The target was a cupin from Bacteroides.

Target sequence: MTQKVEFFKELIYNDQHVAVKVMMETQCSKEIRILFKEGQSMREHQTDFPITVQILKGSIEFGVGAAKHLLNEGDMIALDPKTPHDLLALTQSIVRLSLSKEDSVGRVLKVIE

Starting antibody Fv, numbered sequentially along each chain: VH: QVQLVQSGAEVKKPGASVKVSCKASGYIDDKGFYHWVRQAPGQGLEWIGKIFAGWDLTHFNQKFEDRATLTVDRSTSTVYMELSSLRSEDTAVYYCAKGKRSSFLYWGQGTTVTVSS VL: DIQMTQSPSSLSASVGDRVTITCRTSGNDDSSLAWYQQKPGKAPKLLIYNNDKLQDAVPSRFSGSGSGTDYTLTISSLQPEDFATYYCQHSNYTTRTFGGGTKVEIK

The predicted pose of the binder on its target:
Amino acid sequence: MTQKVEFFKELIYNDQHVAVKVMMETQCSKEIRILFKEGQSMREHQTDFPITVQILKGSIEFGVGAAKHLLNEGDMIALDPKTPHDLLALTQSIVRLSLSKEDSVGRVLKVIE
Amino acid sequence: QVQLVQSGAEVKKPGASVKVSCKASGYIDDKGFYHWVRQAPGQGLEWIGKIFAGWDLTHFNQKFEDRATLTVDRSTSTVYMELSSLRSEDTAVYYCAKGKRSSFLYWGQGTTVTVSS
Amino acid sequence: DIQMTQSPSSLSASVGDRVTITCRTSGNDDSSLAWYQQKPGKAPKLLIYNNDKLQDAVPSRFSGSGSGTDYTLTISSLQPEDFATYYCQHSNYTTRTFGGGTKVEIK
């Protein structure tokens, strides 16, 4: 079955925390859109599964332990399991998070508190 | 409390460049943007661009993208704006400001730049 | 590439009047809007940020409202120190845009 979603439609940002929406679930992955207002962050966390993160719009400072990576529009980063990471939006940003099928959306929601 | 102190007035001829400084009290905030805004005589405010000091990441109003340069000197806690190929319509007061998220909370006193032949 | 339409460009009012100034954006309806006051010879002063949040030390007679493309600054009871020029400022992913300004003059 073919699925299509539009990541740039119905962009509803939240004042208190990043806005997280599950855009698509396939046999291989869960595709999540995260909307950041400038200065919003996701505190350090990790997962038992590999993930990829892509910047669709804006700029993110992506932390991996003590290291920091500047990710601009179009950039992507992949993390092995159990890799601590954090995100800070340098600008208003749209981020794609691709989770392994076995990973939980619930854990992502807990990070944004 | 942040204080921003700008360099003094400048008089320039058309075609020249001007470099305005903005010294921040204490240390440069590596987690924030510093902005430049100008105001021509009798006119409104016009945003020129911004720089994120932690990465020297810059963004510009498209109107100025070809002529404006923003830099940071962390050793002197100073942000600079350089505007090249000056024209008479560049005559204005130039302000630096420190952003807080999407807004401009702290402002410098302004620097008058006059471009005349 | 957002355009801002601020209205009116000027107005005359008396002390005690309720004053309303509007800004309209050309496109993005998920943006953050700020309002500034500027007196002659001085740098602008932030009044309202993030659409409706009152900046510290700004009198409560100032309020912001709106979302999407239409935004309003209201002064509930105009005071003598409020005669000034007011600007809205929109932000999006990487850029900032000011409205044209509203000069509030004594009637």

All structures and effects on binding were computed, not measured.

## Round 1

VH F52->Y/W55->Y/R101->L was predicted to be strongly deleterious against the starting design, the first baseline. VH F52 had packed on target L90, W55 had hydrogen-bonded to target E61 and lain against K68, H69 and L70, and VH R101 had only grazed the target. The variant could not be placed reliably, so the cause was unresolved.

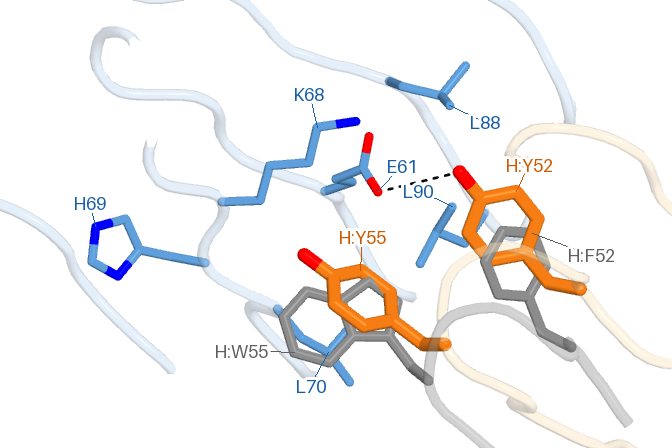
VH W55->Y and F52->Y near target E61, K68, L70 and L90, with old side chains gray, new ones orange and target residues blue. The close-ups each come from a single predicted structure, whose polar contacts are dashed; only those that persist from model to model count as bonds in the text.

## Round 2

With VH R101->K, the modelled interface improved. Arginine had brushed target E38, G39 and Q40, whereas lysine brushed only E38. VH F33 moved from target E38 and L90 to T91, and VL N50 lost its hydrogen bond to target K37. These contacts did not explain the gain. The variant became the baseline.

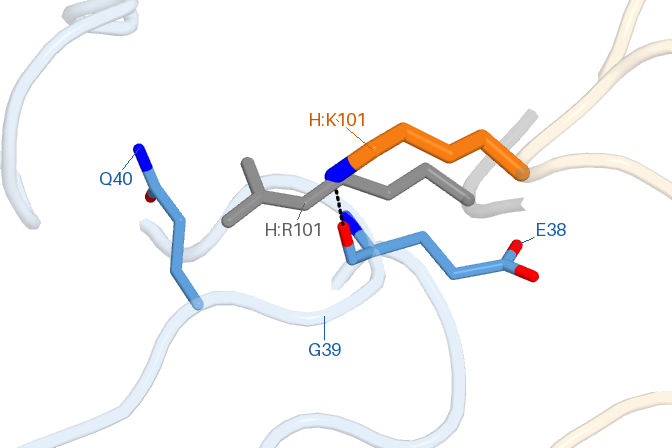
VH R101->K beside target E38, G39 and Q40.

## Round 3

VL Y93->P was predicted to destabilize the complex severely. Tyrosine had hydrogen-bonded to target Y13 and packed on K57, Q92 and I94. Proline kept only Q92, through packing and a backbone hydrogen bond, and probably lacked the reach to cover the rest.

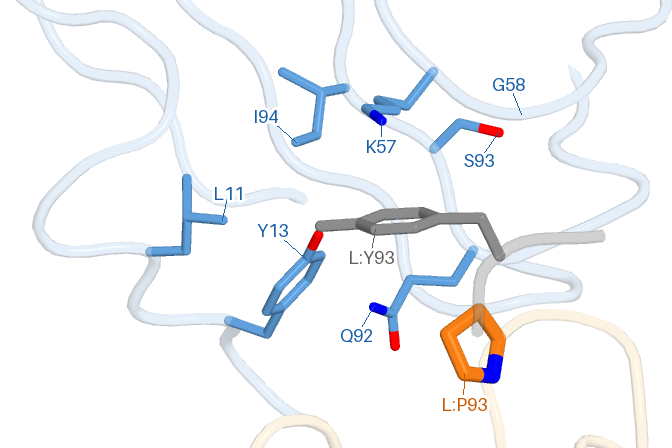
VL Y93->P among target Y13, K57, Q92 and I94.

## Round 4

VL D29->I was far inferior by the score. Aspartate had only skimmed target L11 and Q92, and isoleucine made no persistent contact. So small a change in contacts did not account for the loss.

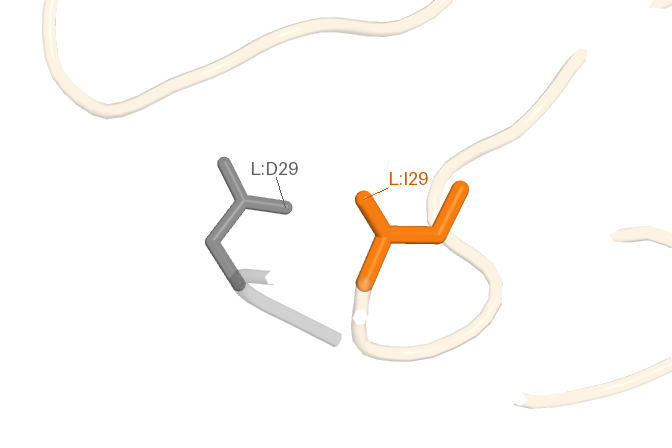
VL D29->I, with the old binder laid onto the new pose and no target residue close enough to draw.

## Round 5

VH W55->Y with VL D29->V/D30->Y was expected to hurt badly, and gave no dependable binding mode. The two aspartates had sat loosely near target L11, Q92 and Y13, while VH W55 had covered the patch from target E61 to L70. Losing the indole was a plausible cause, but so was another hydrophobic residue at VL 29.

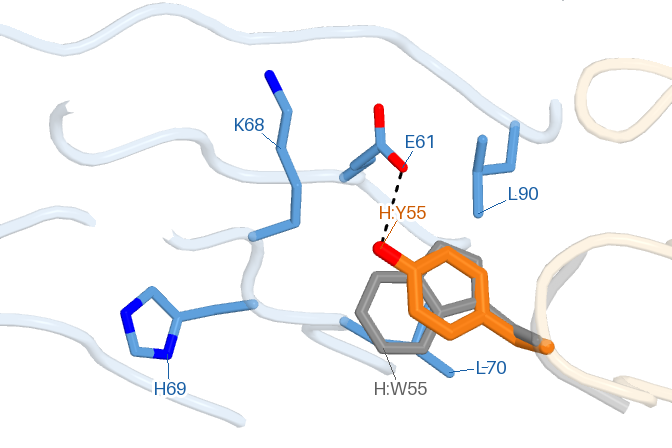
VH W55->Y near target E61, K68, H69 and L70.

## Round 6

The modelled interface deteriorated sharply with VH W55->Y/K101->G and VL D29->V, leaving the docking uncertain. VH K101 had made only slight contact with target E38. The other two substitutions were shared with round 5, which cast suspicion on them without separating their effects.

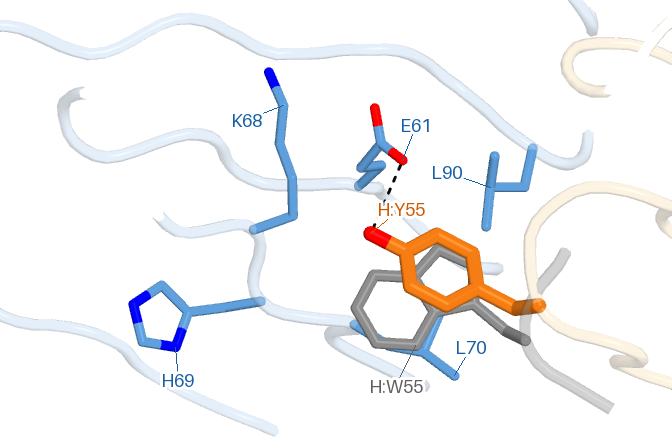
VH W55->Y beside target E61, H69, L70 and L90.

## Round 7

VH K101->R with VL S31->N was predicted to be highly deleterious. Arginine grazed target E38 as lysine had, and the light contact at VL 31 shifted from target Q92 to K37. VH F33 returned from target T91 to E38 and L90, and VH L57 left target L70. The result fitted round 2's preference for lysine, although asparagine could also have contributed.

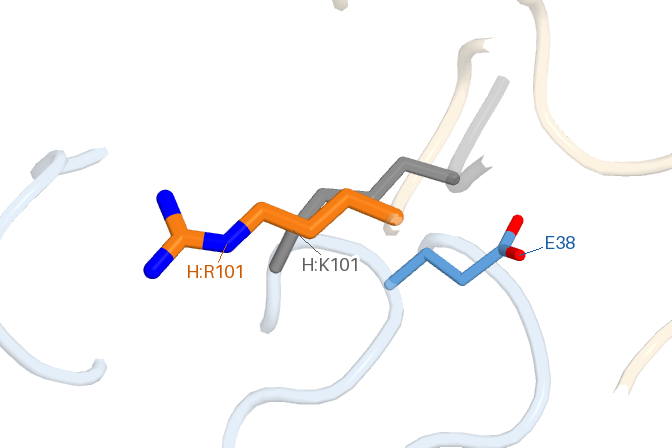
VH K101->R next to target E38.

## Round 8

VH F33->L/W55->Y/L57->S was predicted to destabilize the complex greatly, and no reliable arrangement emerged. VH F33 had rested on target T91, and both W55 and L57 on target L70. Shrinking all three probably removed too much nonpolar surface.

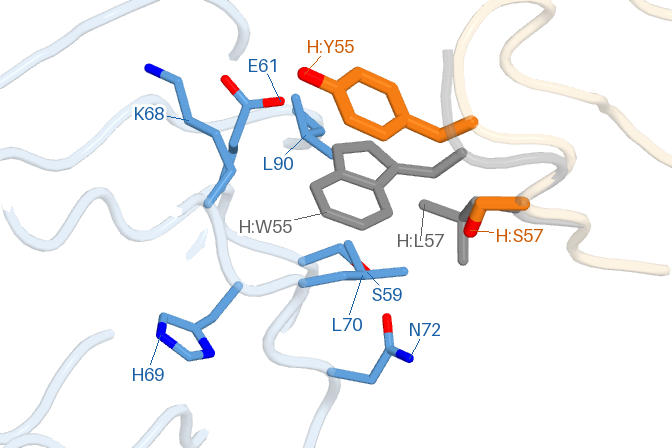
VH W55->Y/L57->S laid onto the earlier design's pose, near target S59, E61, L70 and N72.

## Round 9

VL S31->W was inferior by the score. Tryptophan packed on target Q92, which serine had merely brushed, and VH F33 regained target L90. The added packing left the decline unexplained, though the bulky ring may have fitted this loop poorly.

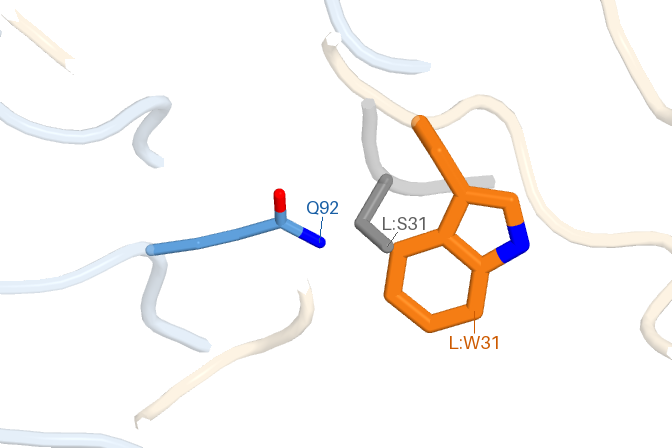
VL S31->W against target Q92.

## Round 10

VH W55->F with VL Y93->P was expected to hurt greatly, and the variant had no trustworthy placement. Phenylalanine lacked the indole NH available for bonding to target E61, and proline removed the ring that had covered target K57 and I94. Proline alone had already cost heavily, so phenylalanine's share was unknown.

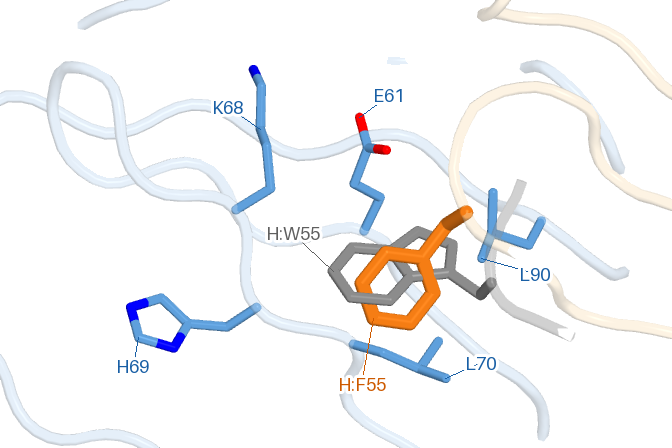
VH W55->F near target E61, K68, H69 and L70.

## Round 11

VH F33->W/S102->E with VL N92->L was predicted to be beneficial. VH W33 kept the packing on target T91, extended it to L90 and hydrogen-bonded to the L90 backbone, which a phenylalanine side chain cannot do. VH E102 packed on target E38 and bonded to its backbone, where serine had hardly reached, though this brought two negative charges close. VL L92 just grazed target Q92.

Elsewhere, VH K31 formed a salt bridge with target E61, and VL Y93 traded its hydrogen bond to target Y13 for a backbone one to Q92. The new VH contacts offered a likely explanation, but no substitution was isolated. All three entered the baseline.

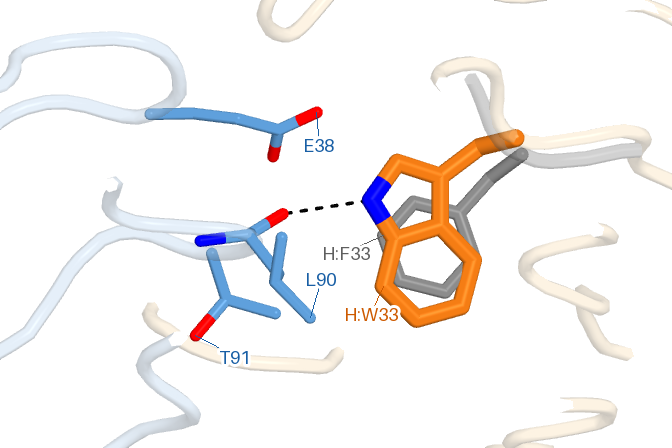
VH F33->W beside target E38, L90 and T91.

## Round 12

With VH W33->F/W55->D and VL D29->F, the modelled interface deteriorated severely and the binding mode became uncertain. The substitutions removed the tryptophans bonded to target L90 and E61, along with a faint contact to target L11. Aspartate at VH 55 may also have been repelled by target E61.

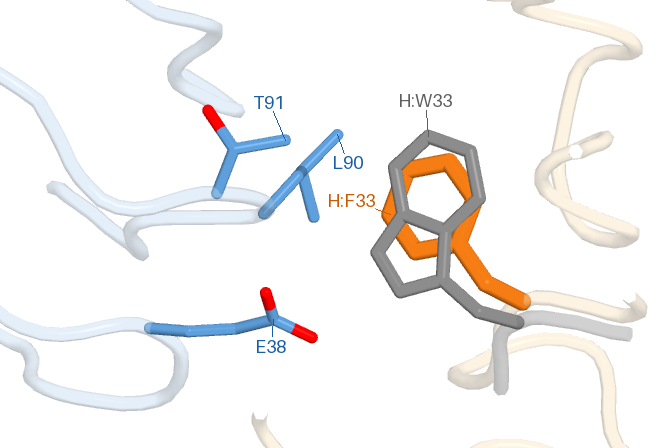
VH W33->F near target E38, L90 and T91.

## Round 13

VL D29->L was predicted to be strongly deleterious. Aspartate had grazed target L11, while leucine held no lasting contact. VL Y93 lost its backbone bond to target Q92, although VL S32 gained a hydrogen bond there. Together with round 4, this suggested an indirect role for aspartate, perhaps in shaping CDR-L1.

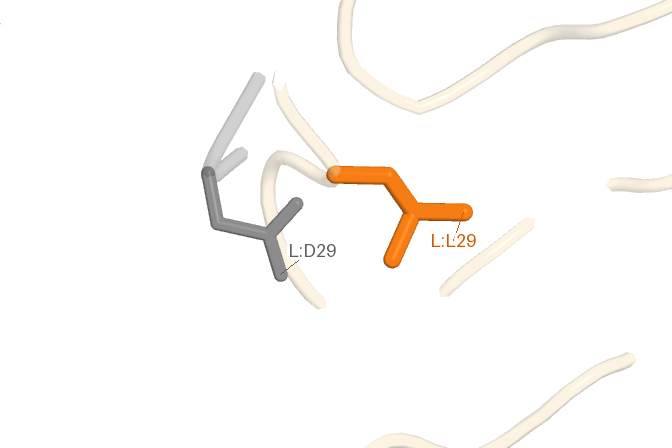
VL D29->L, with the old binder laid onto the new pose and no target residue near enough to show.

## Round 14

VH L57->F with VL S31->G/R96->N was predicted to be about neutral. Phenylalanine spread from target L70 to S59, N72 and L90, and glycine lightly touched target Q92. Asparagine gave up the salt bridge from VL R96 to target E38, while VH E102 gained one with target K37. Gains and losses may have cancelled, and the baseline was kept.

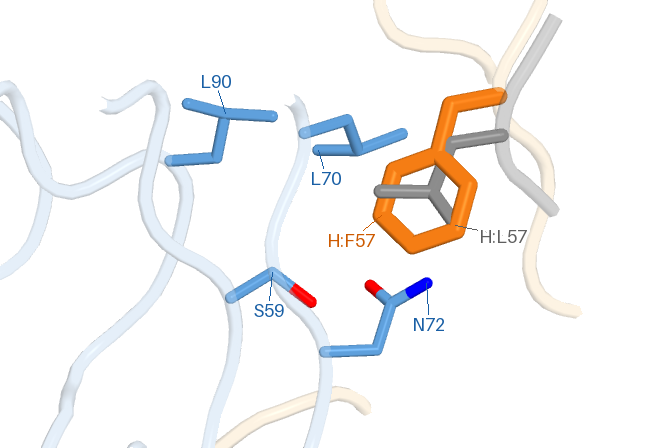
VH L57->F among target S59, L70, N72 and L90.

## Round 15

VH K31->T/W55->N was expected to hurt. Threonine lost the salt bridge to target E61, and asparagine only skimmed target E61, L70 and L90, without tryptophan's packing or hydrogen bond. VH K101 gained a bond to the target E38 backbone, but this apparently did not offset losing both grips on E61.

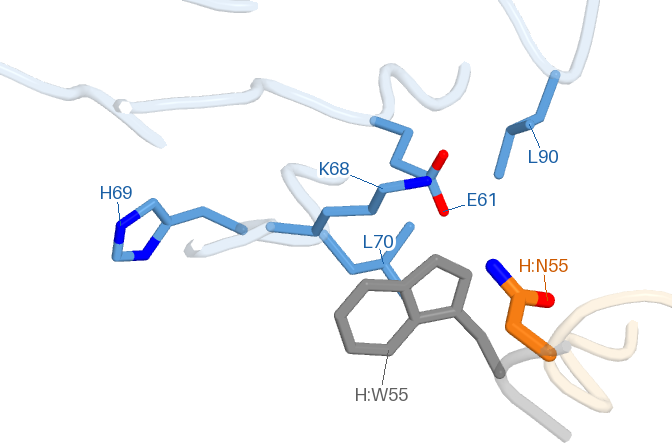
VH W55->N near target E61, L70 and L90.

## Round 16

VH K31->R/W33->M was much inferior by the score. Arginine kept the salt bridge to target E61 and packed on L88, but came close to the like-charged target K68. Methionine only brushed target E38 and L90, losing tryptophan's backbone bond and its packing on L90 and T91. Either substitution could have driven the decline.

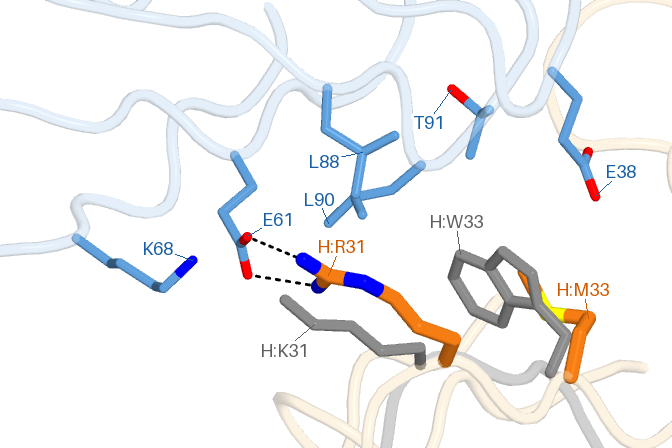
VH K31->R/W33->M near target E61, K68, L88, L90 and T91.

## Round 17

VH F52->Y with VL D30->Y was predicted to stabilize the complex. VH Y52 packed on target L90 just as phenylalanine had. VL D30 had only skimmed target L11 and I12, whereas tyrosine packed on Y13, K37 and Q92, and VL T94 settled on target T91. The added aromatic surface at VL 30 was the likelier source of the gain, though it was not tested alone.

Both substitutions entered the baseline. Their earlier appearances, in rounds 1 and 5, had each included VH W55->Y, which pointed to their partners as the trouble there.

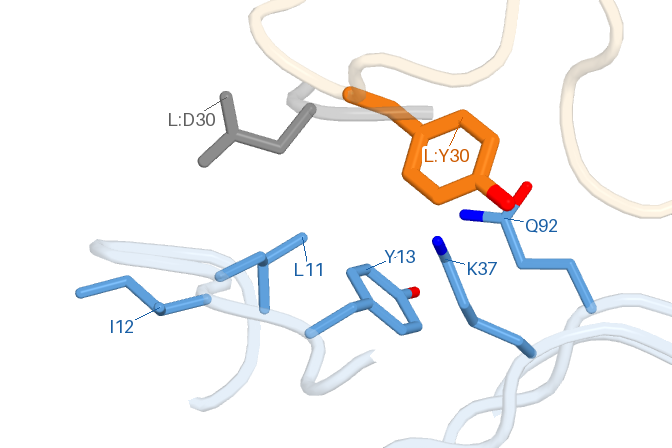
VL D30->Y among target L11, I12, Y13, K37 and Q92.

## Final design

The round 17 variant was the best overall, with a confidently modelled interface and predicted binding far superior to the start. It carried VH F33->W/F52->Y/R101->K/S102->E and VL D30->Y/N92->L.

Final sequence: VH: QVQLVQSGAEVKKPGASVKVSCKASGYIDDKGWYHWVRQAPGQGLEWIGKIYAGWDLTHFNQKFEDRATLTVDRSTSTVYMELSSLRSEDTAVYYCAKGKKESFLYWGQGTTVTVSS VL: DIQMTQSPSSLSASVGDRVTITCRTSGNDYSSLAWYQQKPGKAPKLLIYNNDKLQDAVPSRFSGSGSGTDYTLTISSLQPEDFATYYCQHSLYTTRTFGGGTKVEIK

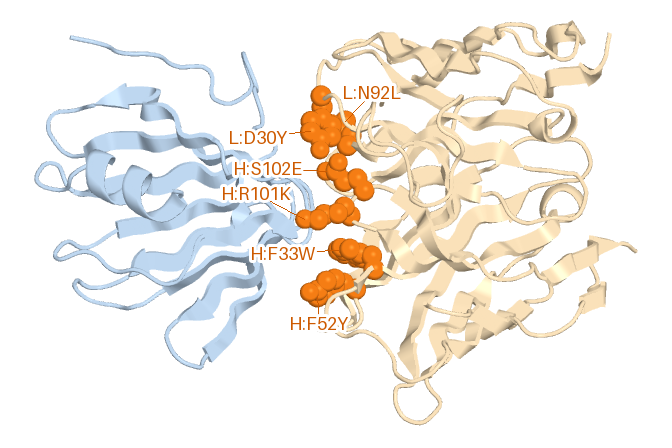
The whole final complex, with the target pale blue, the binder pale orange and side chains that differ from the start as orange spheres.

## What the predictions favored

The predictions favored aromatic side chains across the interface, with hydrogen-bond donors where the target offered an acceptor. Tryptophan at VH 33 covered target L90 and T91 and bonded to the backbone, with VH Y52 also on L90. Tryptophan at VH 55 bonded to target E61 and covered K68 to L70, supported by nonpolar VH L57. Every variant lacking VH W55 fared worse, though all carried other substitutions. Tyrosines at VL 93 and VL 30 covered target K57, Q92, I94, Y13 and K37.

Around target E38, the best design used VH E102 for packing and VL R96 for a salt bridge, although that bridge could be lost at little predicted cost alongside other changes. Lysine was preferred to arginine at VH 101.

The substitutions to avoid were proline at VL 93, tryptophan at VL 31, and hydrophobic replacements for VL D29, which mattered despite its minimal contact with the target.